Substitutions in a minibinder against a DUF6483 family protein

The starting design was an 85-residue helical minibinder that laid its first helix against a DUF6483 family protein from Thermocaproicibacter melissae. All structures and binding outcomes here were computed, not measured.

Target sequence, possibly one domain of the protein: MFYENDWVMRQINMLVQFAARVIFHKDTVEYDIEDESNLTDTDDLYLKIQKLLQEGKICEAEDLLFENRSDTEAYLTLALDFYQKLSKMSDEELEQHNFSRQEIYDGLKEVLFRFKGMPELPVEL

Starting binder sequence: SPRAEAEARVLRVLSVQMSILREVVEGRMSEAEAARATLDYHVEYLRRYGGEDPFEREVLENLGGRSPADLAAQVERLEERERRR

Predicted complex (target, then binder):
Amino acid sequence: MFYENDWVMRQINMLVQFAARVIFHKDTVEYDIEDESNLTDTDDLYLKIQKLLQEGKICEAEDLLFENRSDTEAYLTLALDFYQKLSKMSDEELEQHNFSRQEIYDGLKEVLFRFKGMPELPVEL
Amino acid sequence: SPRAEAEARVLRVLSVQMSILREVVEGRMSEAEAARATLDYHVEYLRRYGGEDPFEREVLENLGGRSPADLAAQVERLEERERRR
């Protein structure tokens, strides 16, 4: 059985933007280095994650993201930016790098649950 | 406070959307079924709580950048696509 999940990835992207609106009162989660001559710890993490993603090492990038978890707004922005970027990849690209739509969902859930104390999931439908 | 209550309700909507997404990702709902569940939830939510807090209403009406009418059209397109498979 084969699924075409354009809708799923669009929902992930919209959920990331929705979280940004509710949590940060912002329209975007795009991570941005403010001062390239004075990098923060989160800026260093961002650069390492971007390099891993460029090399197709999605699982390793996610591992590094969670190993360096922080309660800061900068970290949450980086984490949301990460899942937004993954949501724009095709199923084929994700599968080639041993990643999946379920892993994007699981990671996004973990990030949001830890940050705002979201209601228990699953919520009755 | 009324604002804090509105924020809590909006976070609940996020949680519901995450649950619907899980059902699709795990293969228990089709995309059309999930889109309809999303529409139904937002319509009922806006009916019950809409109009009391401008922040809440703006966020909910624009979740995914679409009005309830746009969501309904999306549901119809997805249901039609599934009938043709």

Along helix 1, binder V10, L11 and L14 covered a hydrophobic patch comprising target L15, F18, A19, V22 and M118. Binder M18 reached target L15, Y105 and K109, while binder L21 sat among target V8, Q11, I12 and Y105. From helix 2, binder E31 and A34 met target W7, and binder V59 in helix 3 and L63 in the following loop rested against target F18.

The first mutant, V25L, probably boosted affinity for the target, according to the model. At this helix 1 position, valine had touched only target Q102, whereas leucine reached target V8, R101 and Y105. The longer side chain likely bridged the two target helices better, meeting both an aliphatic and an aromatic surface. This became the best design so far.

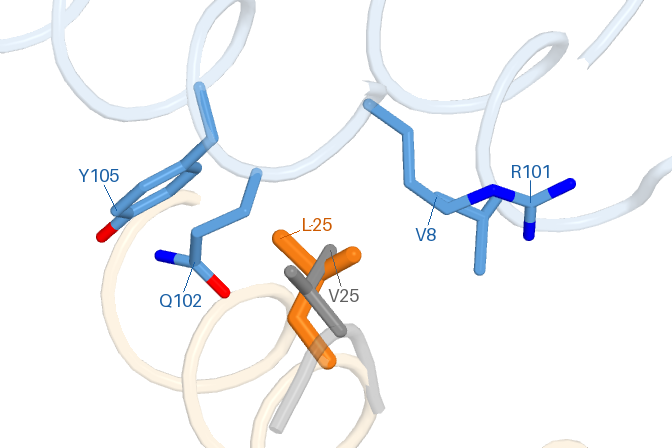
V25L with target V8, R101, Q102 and Y105, showing the old side chain in gray, the new one in orange and target residues in blue. Dashes in these pictures mark polar contacts in a single prediction; only those that persist from model to model count as bonds in the text.

The binder with R12Y was predicted to roughly match the best design so far. The arginine, in helix 1, had no consistent partner, while tyrosine lay against target P119 and V123. Aromatic rings often pair well with proline, but these loop contacts apparently added little, and the substitution was not kept.

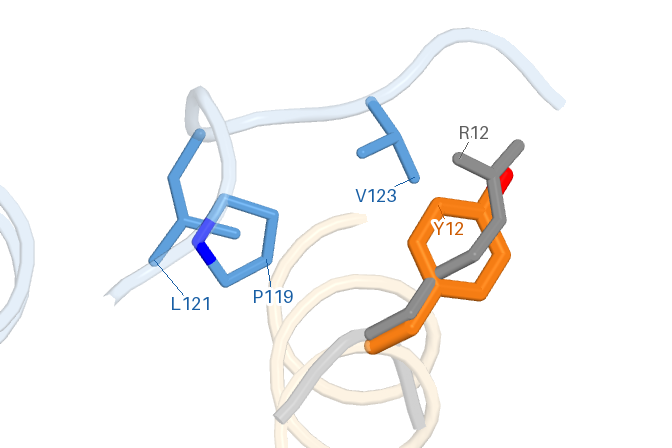
R12Y with target P119, L121 and V123.

R66Y presumably left the binder on par with the best design so far. In the loop before helix 4, arginine had hydrogen-bonded to target Q11 and touched target M14. Tyrosine retained only the M14 contact, suggesting that the hydrogen bond was dispensable or its loss was offset. Arginine stayed.

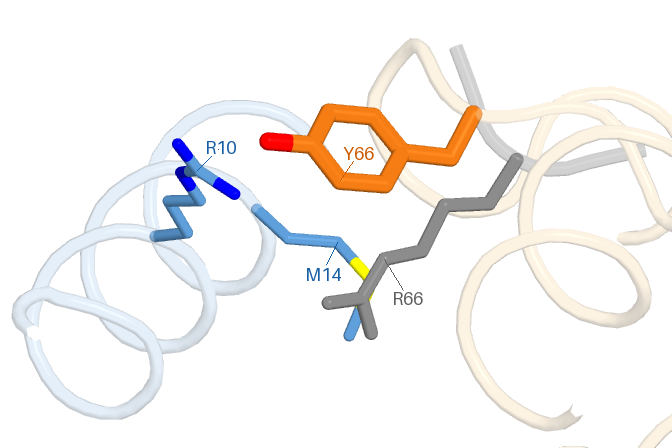
R66Y with target R10 and M14, the old binder overlaid on the new pose.

Introducing V10A was expected to leave binding essentially intact. Alanine still touched target V22 but no longer reached target F18. Farther along helix 1, binder S19 and E23 picked up target L125, which may have compensated. Valine was retained.

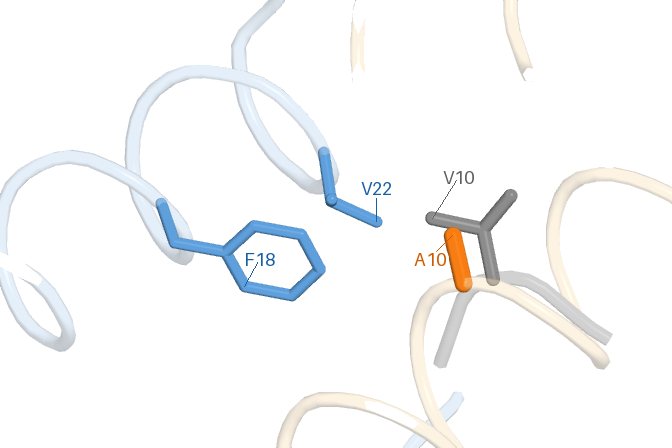
V10A with target F18 and V22.

The I20A substitution also spared predicted affinity. In the best design so far, this helix 1 isoleucine had no stable target contact, although the smaller alanine touched target L125. Bulk seemed unnecessary beside the target's flexible-looking tail, but with nothing gained, the substitution was dropped.

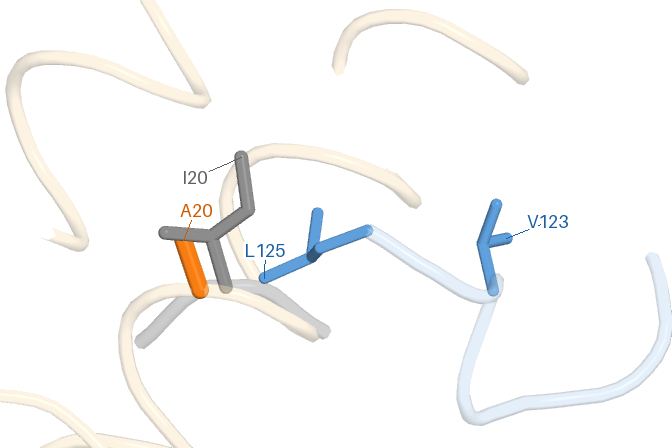
I20A with target V123 and L125.

With L11N+S15R+R22K+E23Y, all in helix 1, the modelled interaction suffered. Binder R15 added contacts with target P119, L121 and V123, including a hydrogen bond to the P119 backbone. Binder Y23 reached target L125, and binder K22 stayed against target Y105 without arginine's close approach to the like-charged K109. However, binder N11 lost target V22, and binder V13 and L14 lost target F18 and A19, respectively. Loop contacts may have been a poor exchange for hydrophobic ones, though no single substitution could be blamed. None was kept.

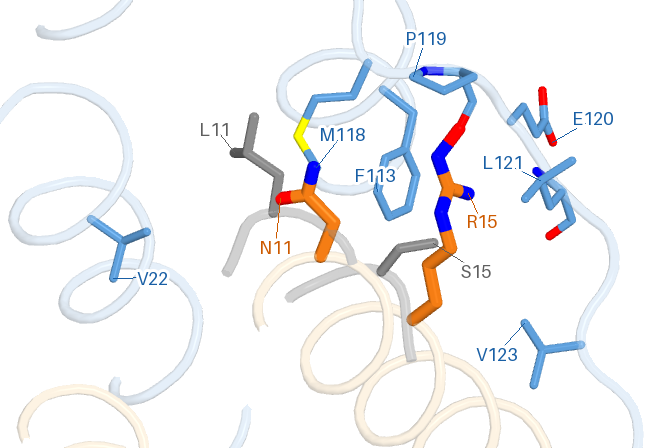
S15R and L11N with target V22, F113, M118, P119, E120, L121 and V123.

Per the model, L11K+L21F+R22Q+L63I probably lowered affinity sharply. The original binder residues had touched target V22 and M118 (L11), the site around target V8 and Y105 (L21), target Y105 (R22) and target F18 (L63). The mutant could not be placed reliably on the target, so its contacts offered no explanation, and it was discarded.

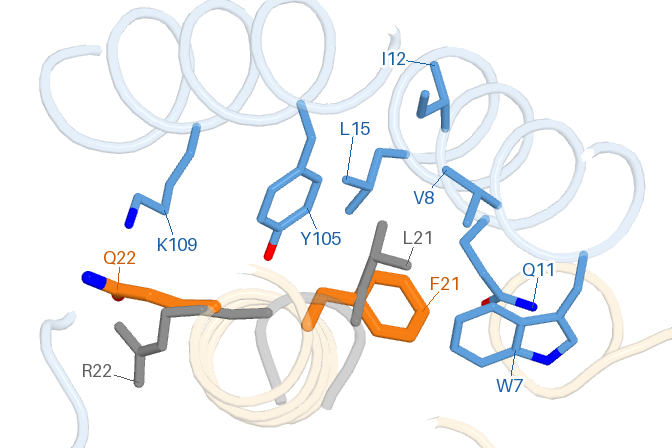
L21F and R22Q with target W7, V8, Q11, I12, L15, Y105 and K109.

The binder with V10L+L11R+S19A+R66L was predicted to outbind the best design so far. Binder L10 maintained contact with target F18 and V22. Binder R11 gave up target V22 but lay along G117 and M118 and hydrogen-bonded to the K116 backbone, while binder A19 added target L125 to P122. In the loop, binder L66 exchanged target Q11 and M14 for F18, which binder L60 now touched too. Fuller nonpolar enclosure of that ring was a plausible cause, although the substitutions were not separated. All four were carried forward.

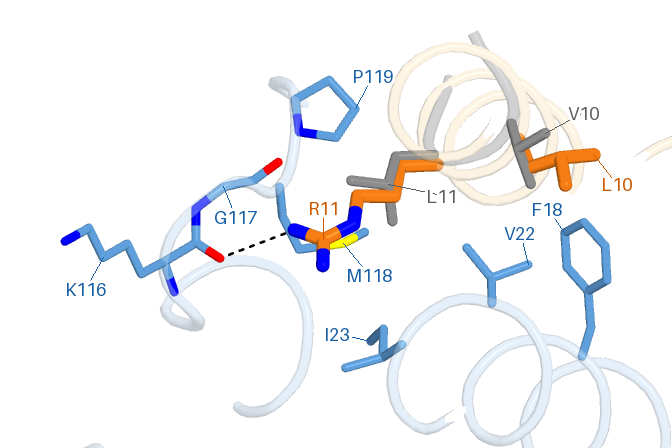
L11R and V10L with target F18, V22, I23, K116, G117, M118 and P119.

L21N presumably made the binder far inferior to the best design so far. Asparagine still touched target Q11 and Y105 but lost V8. A shorter, polar side chain likely left this site underfilled and sheltered an amide from water without supplying good hydrogen-bond partners. Leucine stayed.

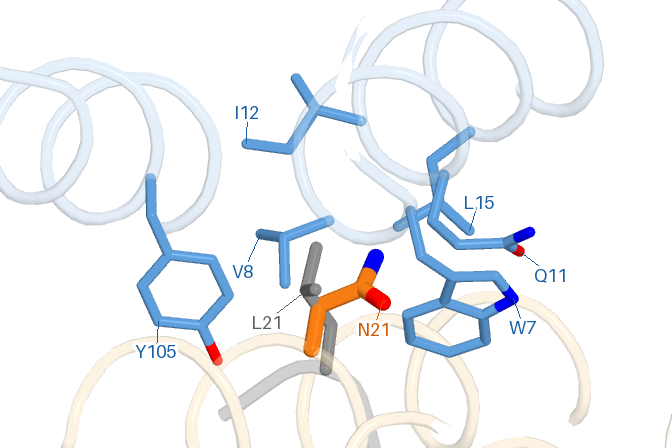
L21N with target W7, V8, Q11, I12, L15 and Y105.

Introducing Q17Y was expected to raise binding. This helix 1 glutamine had rested against target L15 and F18, and tyrosine only grazed them, so its direct contacts did not explain the gain. Elsewhere, binder A35 gained target W7 and binder L66 gained target M14, while binder R81 lost a hydrogen bond to the target E4 backbone. The ring may have subtly changed how the binder sat. This became the best design so far.

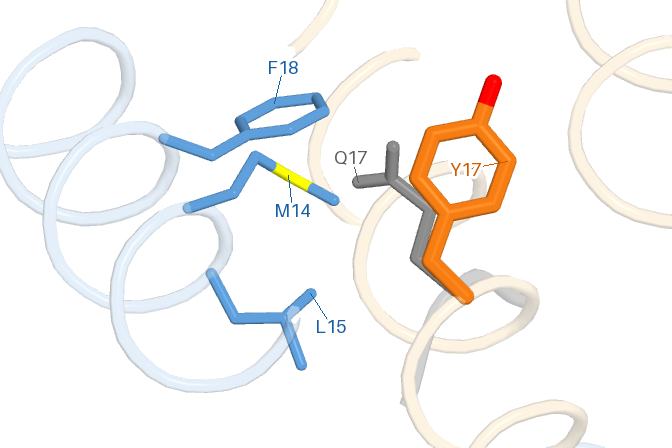
Q17Y with target M14, L15 and F18.

The V24I+F55I+D70N+R77F combination compromised predicted affinity. In helix 1, binder I24 added target V8 to W7, but neighboring binder L21 lost V8. In helix 4, binder F77 replaced a hydrogen bond to the target E4 backbone with contact to target F2. Binder positions 55 and 70 were marginal to the interface before and after. Displacement of L21 from V8 or the missing hydrogen bond could have contributed, and the set was rejected.

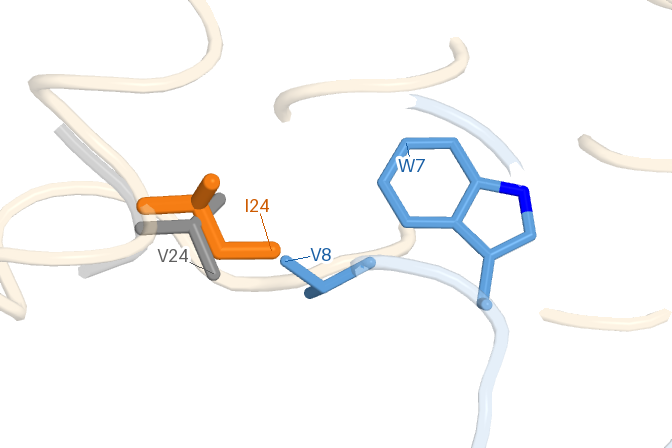
V24I with target W7 and V8.

The modelled interaction between the target and the L21Y mutant suffered badly. Tyrosine kept target Q11 and reached W7 and L15, but lost V8 and Y105. The ring was probably too large for leucine's site and pointed elsewhere. Together with L21N, this suggested that both size and nonpolar character mattered, and leucine again stayed.

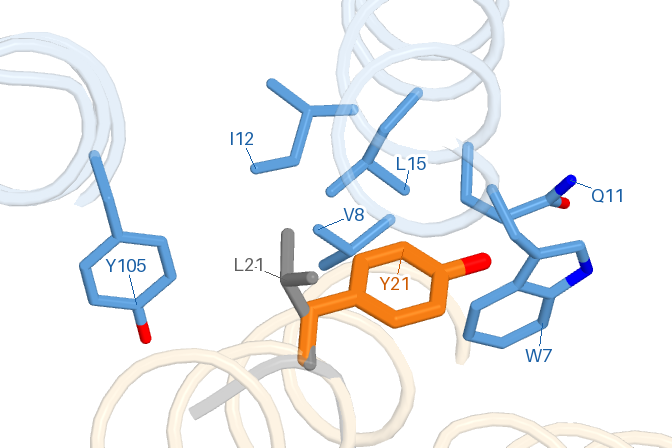
L21Y with target W7, V8, Q11, I12, L15 and Y105.

According to the model, L66P probably lowered affinity. Leucine had touched target M14 and F18, whereas proline made no lasting contact, and binder L60 lost target F18 as well. Arginine, tyrosine and leucine had all been long enough to reach the target from here. Proline likely fell short and may also have constrained the loop, so it was not kept.

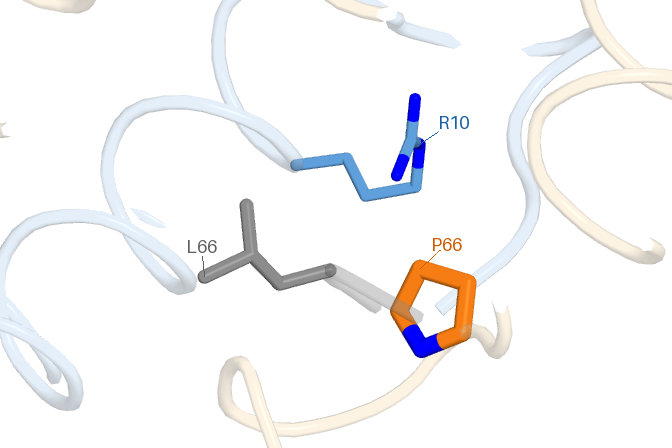
L66P with target R10, the old binder overlaid on the new pose.

The binder with L25I+L60A+L63N+L78I was predicted to fall far below the best design so far. Binder I25 traded target R101 for Q102, and binder I78 in helix 4 kept target W7. The larger change surrounded target F18: binder A60, L10 and L66 all lost it, while binder N63 offered it a polar side chain. Dismantling this hydrophobic cluster was a likely cause, though individual effects were unresolved. The mutant was discarded.

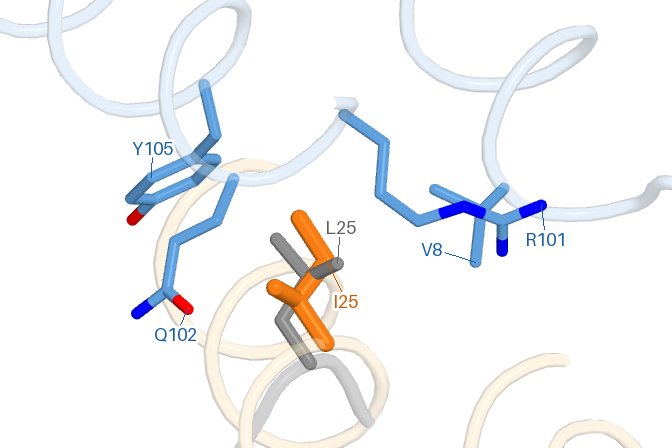
L25I with target V8, R101, Q102 and Y105.

V16I+L21F+L25V+F55D presumably made the binder much weaker than the best design so far. Binder I16, like valine, only brushed target P122 and L125, and binder D55 lost phenylalanine's faint contacts. Binder F21 shifted from target V8 to L15, and binder V25 lost target V8 and R101 while touching Q102. Both leucines had thus given way to residues that missed V8, consistent with the single substitutions at those positions. Nothing was carried forward.

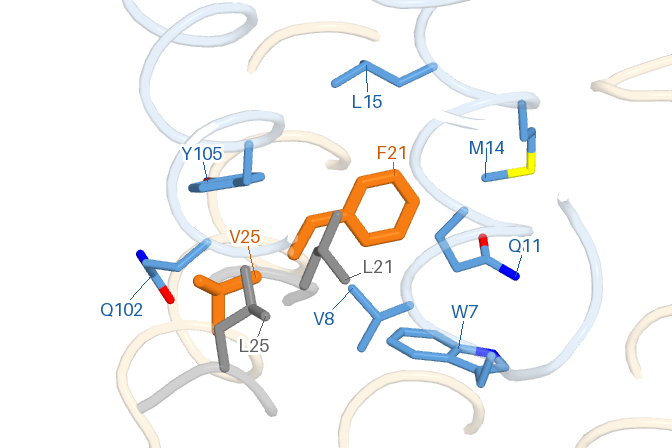
L21F and L25V with target W7, V8, Q11, M14, L15, Q102 and Y105.

Introducing A19V was expected to leave binding about the same. From helix 1, valine touched target L121 and L125 in addition to alanine's partner, P122. Extra nonpolar contact with the target's tail again seemed to bring little, and alanine stayed.

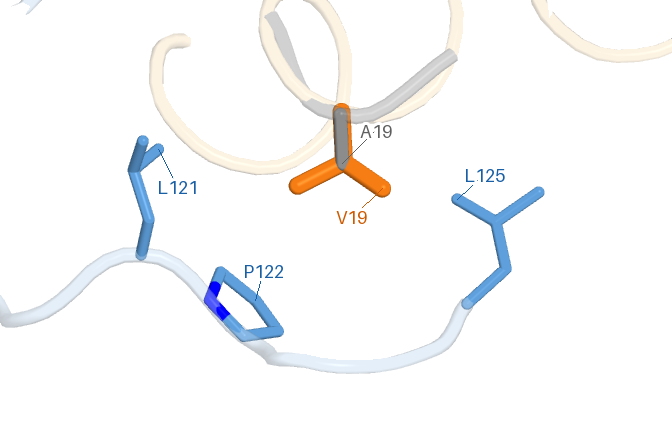
A19V with target L121, P122 and L125.

The R11S substitution spared predicted affinity. Arginine had stretched along target G117, M118 and P119, while serine touched only M118. The long, charged side chain therefore seemed unnecessary, hinting that L11R had not driven the earlier four-substitution gain. Arginine was retained.

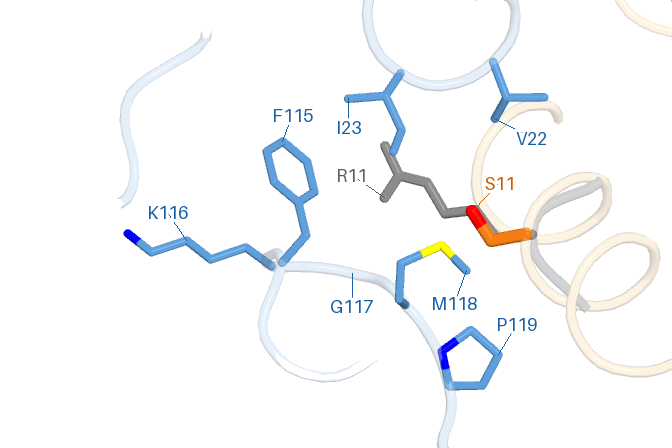
R11S with target V22, I23, F115, K116, G117, M118 and P119.

The best design overall carried V10L+L11R+Q17Y+S19A+V25L+R66L. It was predicted to bind far better than the starting design, with a confidently modelled interface.

Final binder sequence: SPRAEAEARLRRVLSVYMAILREVLEGRMSEAEAARATLDYHVEYLRRYGGEDPFEREVLENLGGLSPADLAAQVERLEERERRR

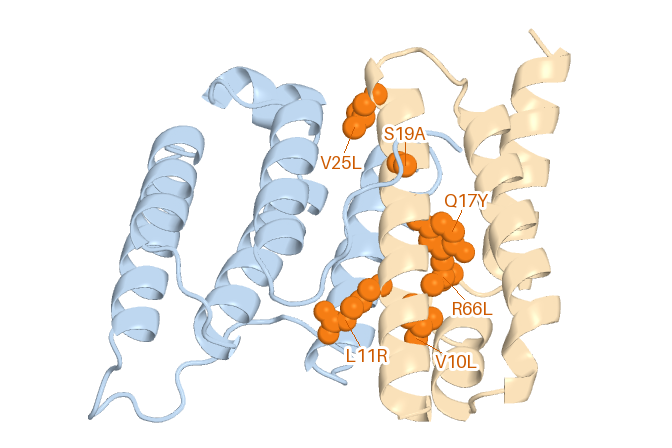
The final complex, with the target in pale blue, the binder in pale orange and side chains differing from the start as orange spheres.

The predictions favored a binder that covered two largely hydrophobic regions. Around target V8 and Y105, they favored leucine at binder positions 21 and 25. Position 21 was especially demanding, faring poorly with asparagine or tyrosine alone and with phenylalanine in combinations. Around target F18, they favored a nonpolar cluster of binder L10, V59, L60, L63 and L66. Binder L14 and M18 lay between these regions, and helices 2 and 4 flanked target W7, although those contacts were not tested individually. Tyrosine was preferred to glutamine at binder position 17, for reasons that remained unclear.

Binder positions 11, 12, 19 and 20, facing the target's C-terminal loop, tolerated different side chains, and extra contacts there alone brought no predicted gain. The changes to avoid were polar or aromatic replacements for binder L21, proline at binder position 66, and combinations that stripped nonpolar cover from target V8 or F18.